Student: The target is a four-helix bundle copper-binding protein from Pseudomonadota.

Target sequence: MTHCLEAGGKHLEAEHFRLMINCAEICQTSANFLLSGSIFHHHVCGVCAEICEACAKSCEQVGGMEDCVRACRECAESCRKMAGGQS

Starting minibinder sequence: NLTVQDYLDAETMTTAAASFYSAFISMLERERRELRRAREKDPEAERETTDMIGYVKRKHGIALRVLPKVKERAKEQAKREAAAQ

A model of the two together, with the target as the first chain:
């Protein structure tokens, strides 16, 4: 993945790809920690919210990714509530 | 003990993951098509892209299998919460 993105030669595209895969992995990890009852899930959700916010901004800059922007914002909102203990 | 809202939040996060993996697969498949159409072949890049597609498809499949289980557990928890009221 990293090697392939660097070979593509565009900084924005490579950073965008990294954010998308990071976002997918952290969203799934956050769900797994929550479902397992981990006492650490609120920390993971904090990181997830930050990554999802960054991913949403990246999708907006790329354009034509309205579904991804919506998914990022919905996940970030859920994660932010859980990270703050405000749920 | 997870609440109904906890399961709904897990569903939201898992749905987002599935959406991201699906978009990433599409981008990688487009990149592989461009590598295959290029006049000057780059077999190392094509192999790496093919390997990454396989990896991401596996992650996507896991998310898709988790999603119906989360939805089922949410329904069962909703019944418990209703019965406890």
């Amino acid at each position: 993945m990293t090697h392939c993105l660097e070979a593509g030669g565009k900084h924005l595209e490579a950073e965008h790809f990294r954010l998308m895969i990071n976002c997918a992995e952290i969203c799934q990890t956050s769900a797994n920690f929550l479902l397992s009852g981990s006492i650490f899930h609120h920390h993971v959700c904090g990181v997830c919210a930050e990554i999802c916010e960054a991913c949403a901004k990246s999708c907006e800059q790329v354009g034509g990714m309205e579904d991804c922007v919506r998914a990022c914002r919905e996940c970030a909102e859920s994660c932010r509530k859980m990270a703050g203990g405000q749920s | 003990n997870l609440t109904v809202q906890d399961y709904l939040d897990a569903e939201t996060m898992t749905t987002a993951a599935a959406s991201f993996y699906s978009a990433f697969i599409s981008m990688l498949e487009r990149e592989r098509r461009e590598l295959r159409r290029a006049r000057e072949k780059d077999p190392e890049a094509e192999r790496e892209t093919t390997d990454m597609i396989g990896y991401v498809k596996r992650k996507h499949g896991i998310a898709l299998r988790v999603l119906p289980k989360v939805k089922e557990r949410a329904k069962e928890q909703a019944k418990r919460e209703a019965a406890a009221q």

Tutor: Every structure and binding effect we discuss is predicted by computation rather than measured.

Student: Is the interaction with the target likely to be reinforced by V70K?

Tutor: No, it is likely undermined, and severely. V70, on the binder's second helix, rests against target L35. Lysine finds no lasting partner, although binder A10 gains a contact with target A31. Replacing a hydrophobic contact with a charge beside a leucine probably explains the cost. The starting design remains the running best.

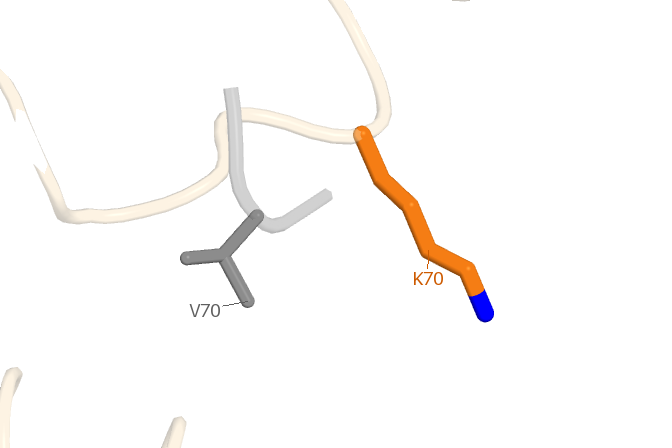
V70K, with the old binder laid onto the new pose, the old side chain gray and the new one orange; target residues, blue in close-ups, are too distant to be drawn here. Here and below, any dashes link polar atoms that lie close in one sampled model; the text counts only contacts that most of the models share.

Student: Sort T49Y into one of three bins: stronger binder, weaker binder, or no change.

Tutor: No change is predicted. T49, on the binder's second helix, only grazes target C4, while tyrosine is long enough to lie against it. An added contact does not necessarily bring a benefit, and threonine stays.

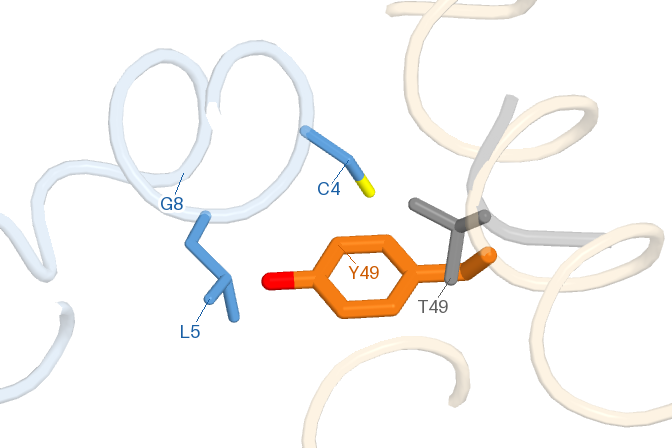
T49Y, shown with target C4, L5 and G8.

Student: Should E44D go into the affinity-maturation round?

Tutor: It is optional, since predicted binding seems unaffected. E44, on the binder's second helix, just brushes target H3. Aspartate keeps the charge on a shorter side chain and makes no persistent contact, but there is apparently little to lose. The mutation is not carried forward.

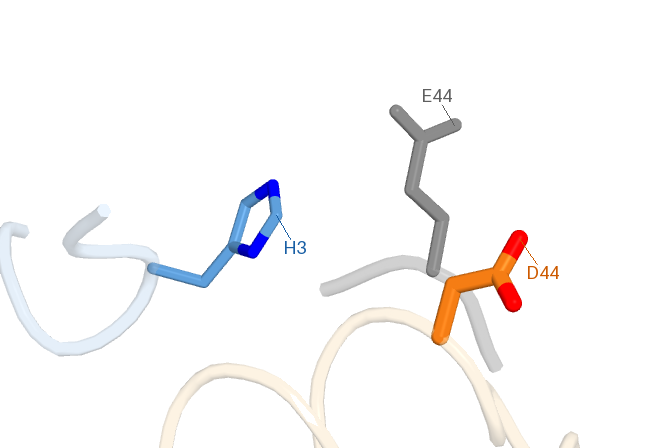
E44D, shown with target H3.

Student: Which better describes the L2F variant: a stronger binder than the running best, or a weaker one?

Tutor: A weaker one, by prediction. L2, in the loop at the binder's N-terminus, nestles against target L34 and L35. Phenylalanine keeps target L34 but trades L35 for G37. Binder A10 also loses target L35, and binder A16 loses target C75. The larger, rigid ring may fit the leucine pair poorly and nudge the first helix, so L2 stays.

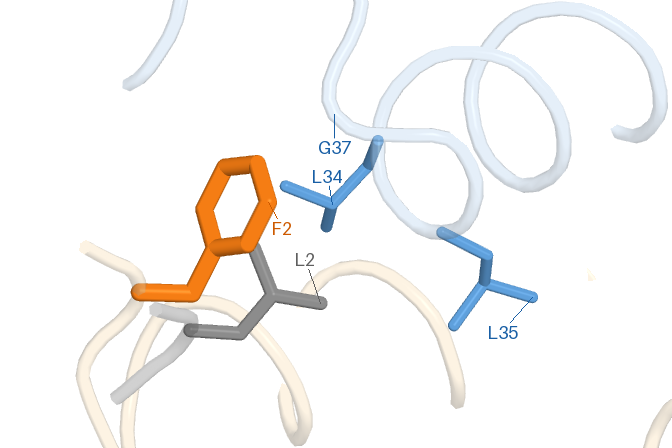
L2F, shown with target L34, L35 and G37.

Student: How does the A17R variant fare against the target compared with the running best?

Tutor: It is predicted to fare worse. A17, on the binder's first helix, sits against target A24 and Q28. Arginine touches the same pair, but the hydrogen bond from binder Y55 to target E25 disappears. A long, charged side chain probably crowds a spot suited to a methyl group. Alanine is retained.

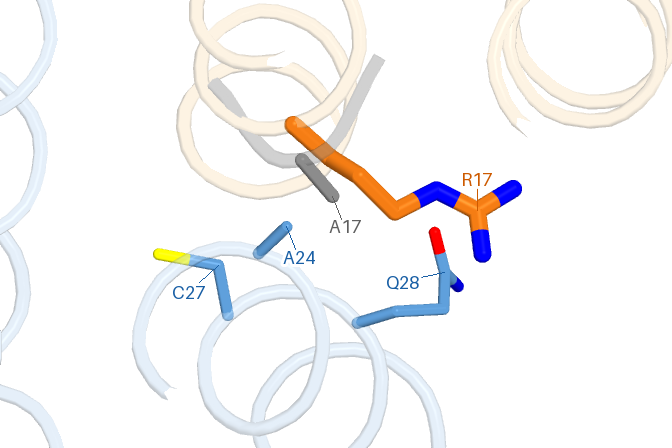
A17R, shown with target A24, C27 and Q28.

Student: Is Y7F likely to reinforce the interaction?

Tutor: No, the predicted interaction is left as is. At this position on the binder's first helix, either ring leans on target L35. That suggests the tyrosine hydroxyl contributes little. The running best keeps Y7.

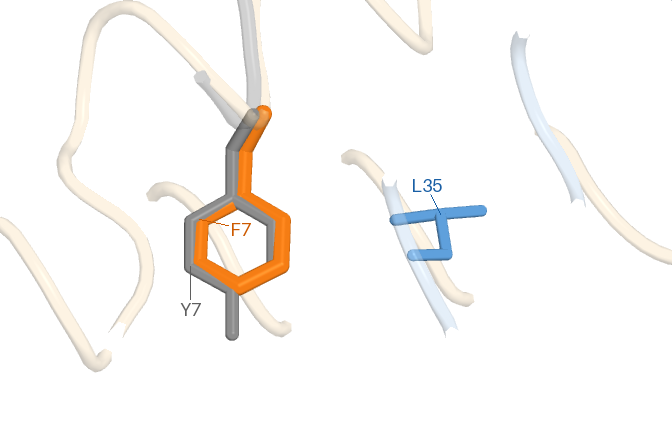
Y7F, shown with target L35.

Student: Which bin does T49V belong in: stronger binder, weaker binder, or no change?

Tutor: No change, as computed. Valine replaces the threonine hydroxyl with a methyl group, and the faint contact with target C4 lapses. Taken with T49Y, this suggests that touching that cysteine from here matters little. T49 stays.

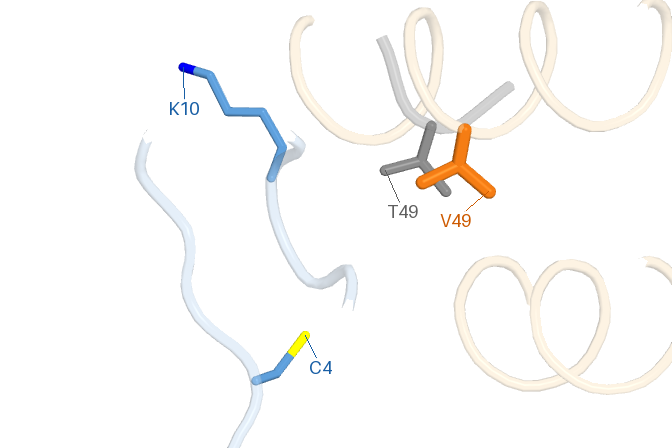
T49V, shown with target C4 and K10.

Student: Does S19I belong in the affinity-maturation round?

Tutor: Yes, it seems to boost predicted binding. S19, on the binder's first helix, has no stable contact with the target, whereas isoleucine reaches target C68. A larger, nonpolar side chain probably covers hydrophobic surface that the small, polar serine leaves open. This variant becomes the running best.

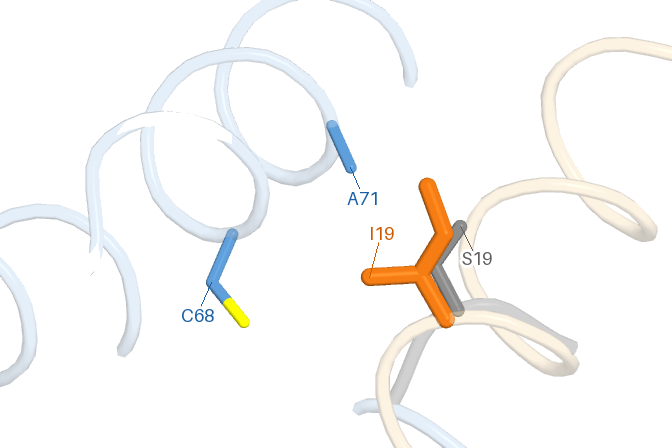
S19I, shown with target C68 and A71.

Student: Is the F24M variant better described as a stronger binder than the running best, or a weaker one?

Tutor: A stronger binder, according to the prediction. From the binder's first helix, both side chains meet target F17, M20 and I21, and with methionine in place, binder I19 also reaches target D67. Since position 24 keeps its partners, contacts alone do not settle the reason. Flexible methionine may conform to this hydrophobic patch better than a rigid ring. F24M joins S19I in the running best.

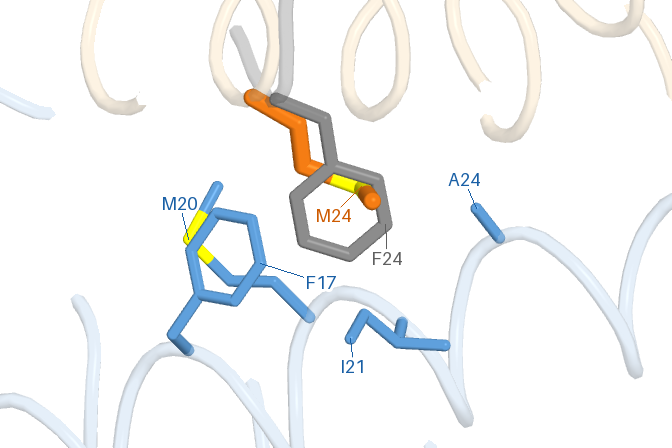
F24M, shown with target F17, M20, I21 and A24.

Student: Briefly, how does the A17I variant fare compared with the running best?

Tutor: It fares worse in the predictions. Binder A17 touches target A24 and Q28, while isoleucine touches target C27 and Q28. Along the same helix, binder D9, A16 and F20 lose target S78, C27 and C55 respectively, although binder M27 gains target H16. Both a charged and a hydrophobic replacement do harm here, which points to size as the problem. Alanine stays.

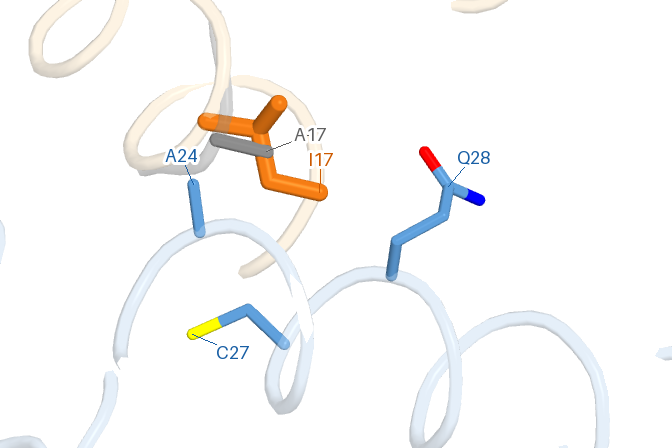
A17I, shown with target A24, C27 and Q28.

Student: Is the interaction likely to be reinforced by L28A?

Tutor: No, it is expected to stay as it is. L28, on the binder's first helix, contacts target F17. Alanine falls short of that ring, and binder A16 also loses target C27. Both contacts appear dispensable, but with no gain, leucine remains.

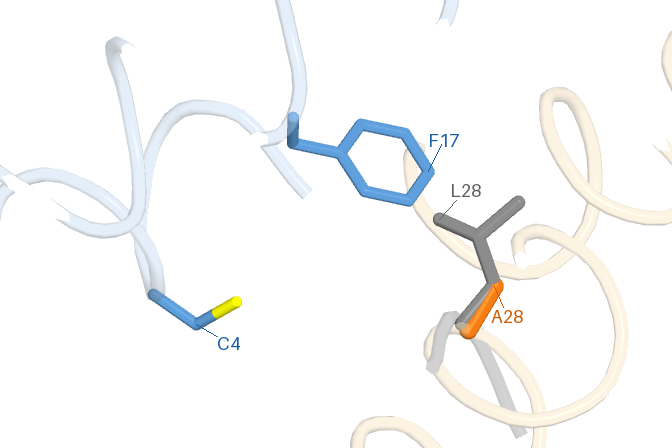
L28A, shown with target C4 and F17.

Student: How would you sort L28G: stronger binder, weaker binder, or no change?

Tutor: No change in modelled binding. Glycine also gives up the contact with target F17, while binder M52 picks one up. Other binder side chains may cover that ring well enough, which would fit L28A too. Glycine generally destabilizes helices, though no penalty shows here. L28 is kept.

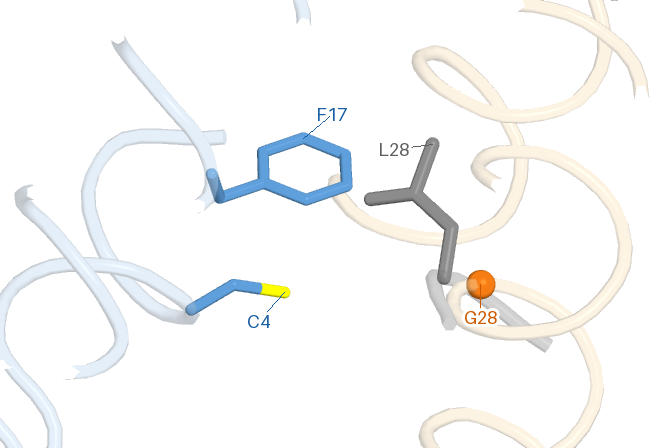
L28G, shown with target C4 and F17.

Student: Should the affinity-maturation round include F20L?

Tutor: Yes, it is predicted to boost binding. F20, on the binder's first helix, lies against target M20, C23, A24, C55, C59, C68 and C72. Leucine keeps all but C55 and C59. Elsewhere, binder E31 gains a salt bridge with target K10, while binder A16 and A17 lose target C27 and Q28 respectively. The smaller side chain may let the helix settle more comfortably on this cysteine-rich surface, even with fewer partners. F20L joins S19I and F24M in the running best.

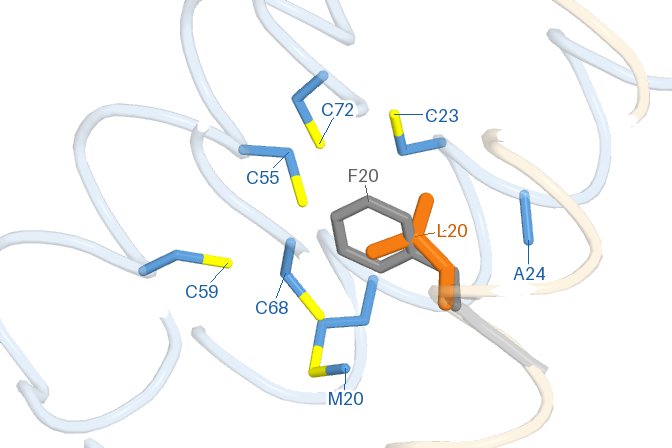
F20L, shown with target M20, C23, A24, C55, C59, C68 and C72.

Student: Which fits the L20V variant better: a stronger binder than the running best, or a weaker one?

Tutor: Neither, as it is predicted to bind about equally. Valine holds on to target M20 and A24 but no longer reaches C23, C68 or C72. Binder A17 regains target Q28, binder E48 meets target H3, and the salt bridge from binder E31 to target K10 is lost. Reaching far among the cysteines thus seems unnecessary, and either aliphatic side chain will serve. Leucine stays.

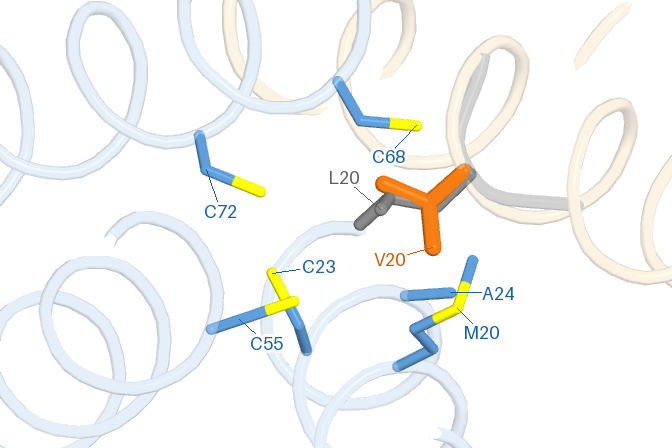
L20V, shown with target M20, C23, A24, C55, C68 and C72.

Student: In short, how does the Y21F variant fare against the target, relative to the running best?

Tutor: It is expected to fare about equally. Both rings contact target A24 from the binder's first helix, so the hydroxyl again looks unimportant. Y21 is retained.

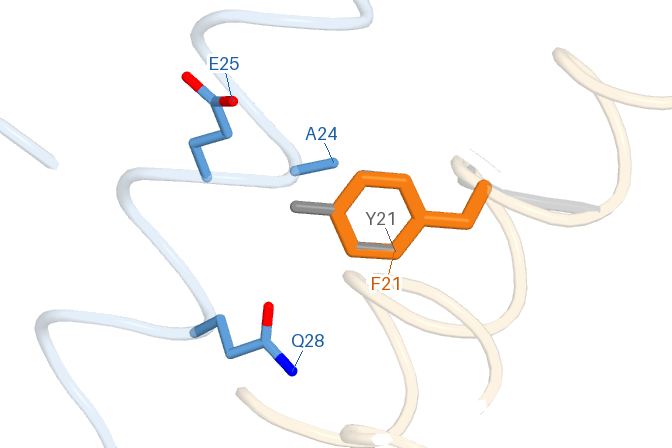
Y21F, shown with target A24, E25 and Q28.

Student: Is E31Q likely to reinforce the interaction with the target?

Tutor: No, the computed interaction is left much as it is. E31, on the binder's first helix, forms a salt bridge with target K10. Neutral glutamine instead makes a hydrogen bond to the backbone of target C4. One polar contact may compensate for the other, or neither may count for much. Glutamate stays.

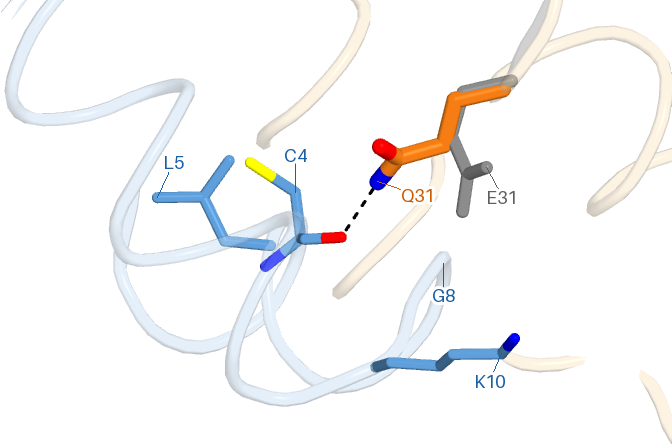
E31Q, shown with target C4, L5, G8 and K10.

Student: Place D6M in a bin: stronger binder, weaker binder, or no change.

Tutor: No change is the prediction. D6, early in the binder's first helix, touches target L34, whereas methionine touches target M82. Binder M13 exchanges target M82 for L34 and S78, binder A10 gains target A31, and binder E31 loses its salt bridge. This looks like a reshuffling of contacts with no net benefit, and D6 remains.

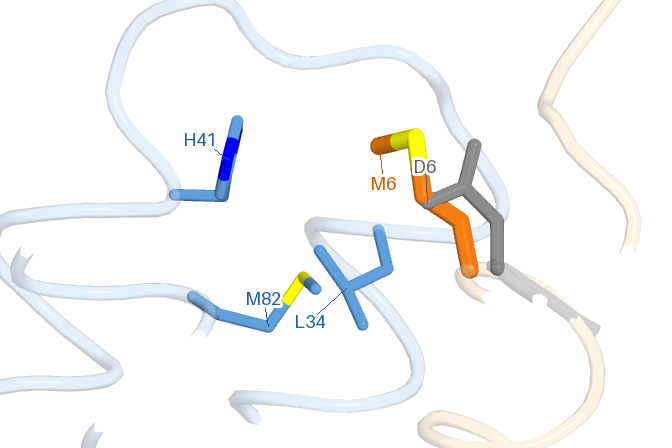
D6M, shown with target L34, H41 and M82.

Student: Should E44H go into the affinity-maturation round?

Tutor: It is optional, with modelled binding apparently unaffected. Neither glutamate nor histidine engages the target consistently from this second-helix position. Binder L20 loses target M20 and binder E31 loses its bridge to target K10, without evident cost. The mutation is left out.

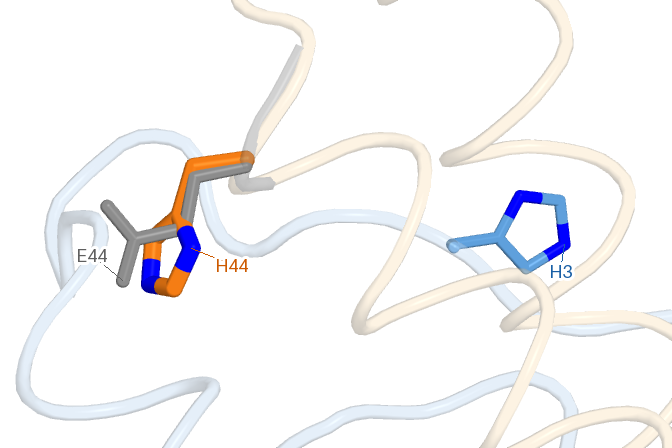
E44H, shown with target H3.

Student: Which design is best overall?

Tutor: The variant combining S19I, F20L and F24M. It is predicted to bind far better than the starting design, and its interface is modelled with confidence.

Its sequence: NLTVQDYLDAETMTTAAAILYSAMISMLERERRELRRAREKDPEAERETTDMIGYVKRKHGIALRVLPKVKERAKEQAKREAAAQ

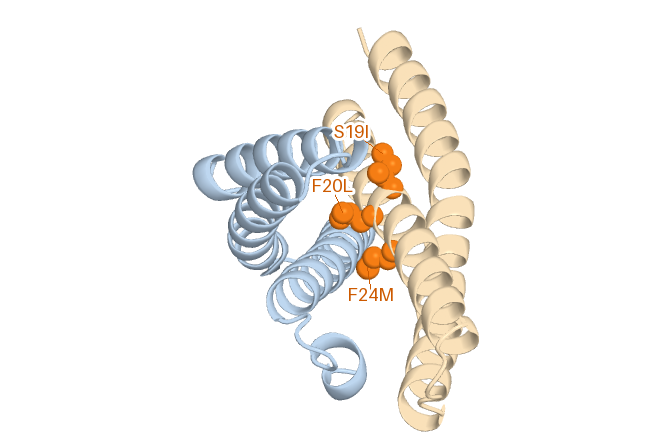
The whole final complex, with the target pale blue, the binder pale orange and the side chains changed by S19I, F20L and F24M as orange spheres.

Student: What does this target want from a binder?

Tutor: The predictions favor a helix that lays well-fitting nonpolar side chains along the target's hydrophobic, cysteine-rich face. The gains come from the binder's first helix: isoleucine at 19 against target D67, C68 and A71; leucine at 20 against target M20, A24 and nearby cysteines, with valine about as good; and methionine at 24 against target F17, M20 and I21. Binder M13 also makes broad contact, and binder D9 and Y55 form hydrogen bonds to target S78 and E25, but no variant tests these positions directly.

The predictions also favor keeping a small alanine at binder position 17, and keeping binder L2 and V70 against target L35. They argue against bulk at binder position 17, phenylalanine at 2, 20 or 24, and above all lysine at 70. Either tyrosine or phenylalanine serves at binder positions 7 and 21, while the mutations tried at 6, 28, 31, 44 and 49 make little predicted difference.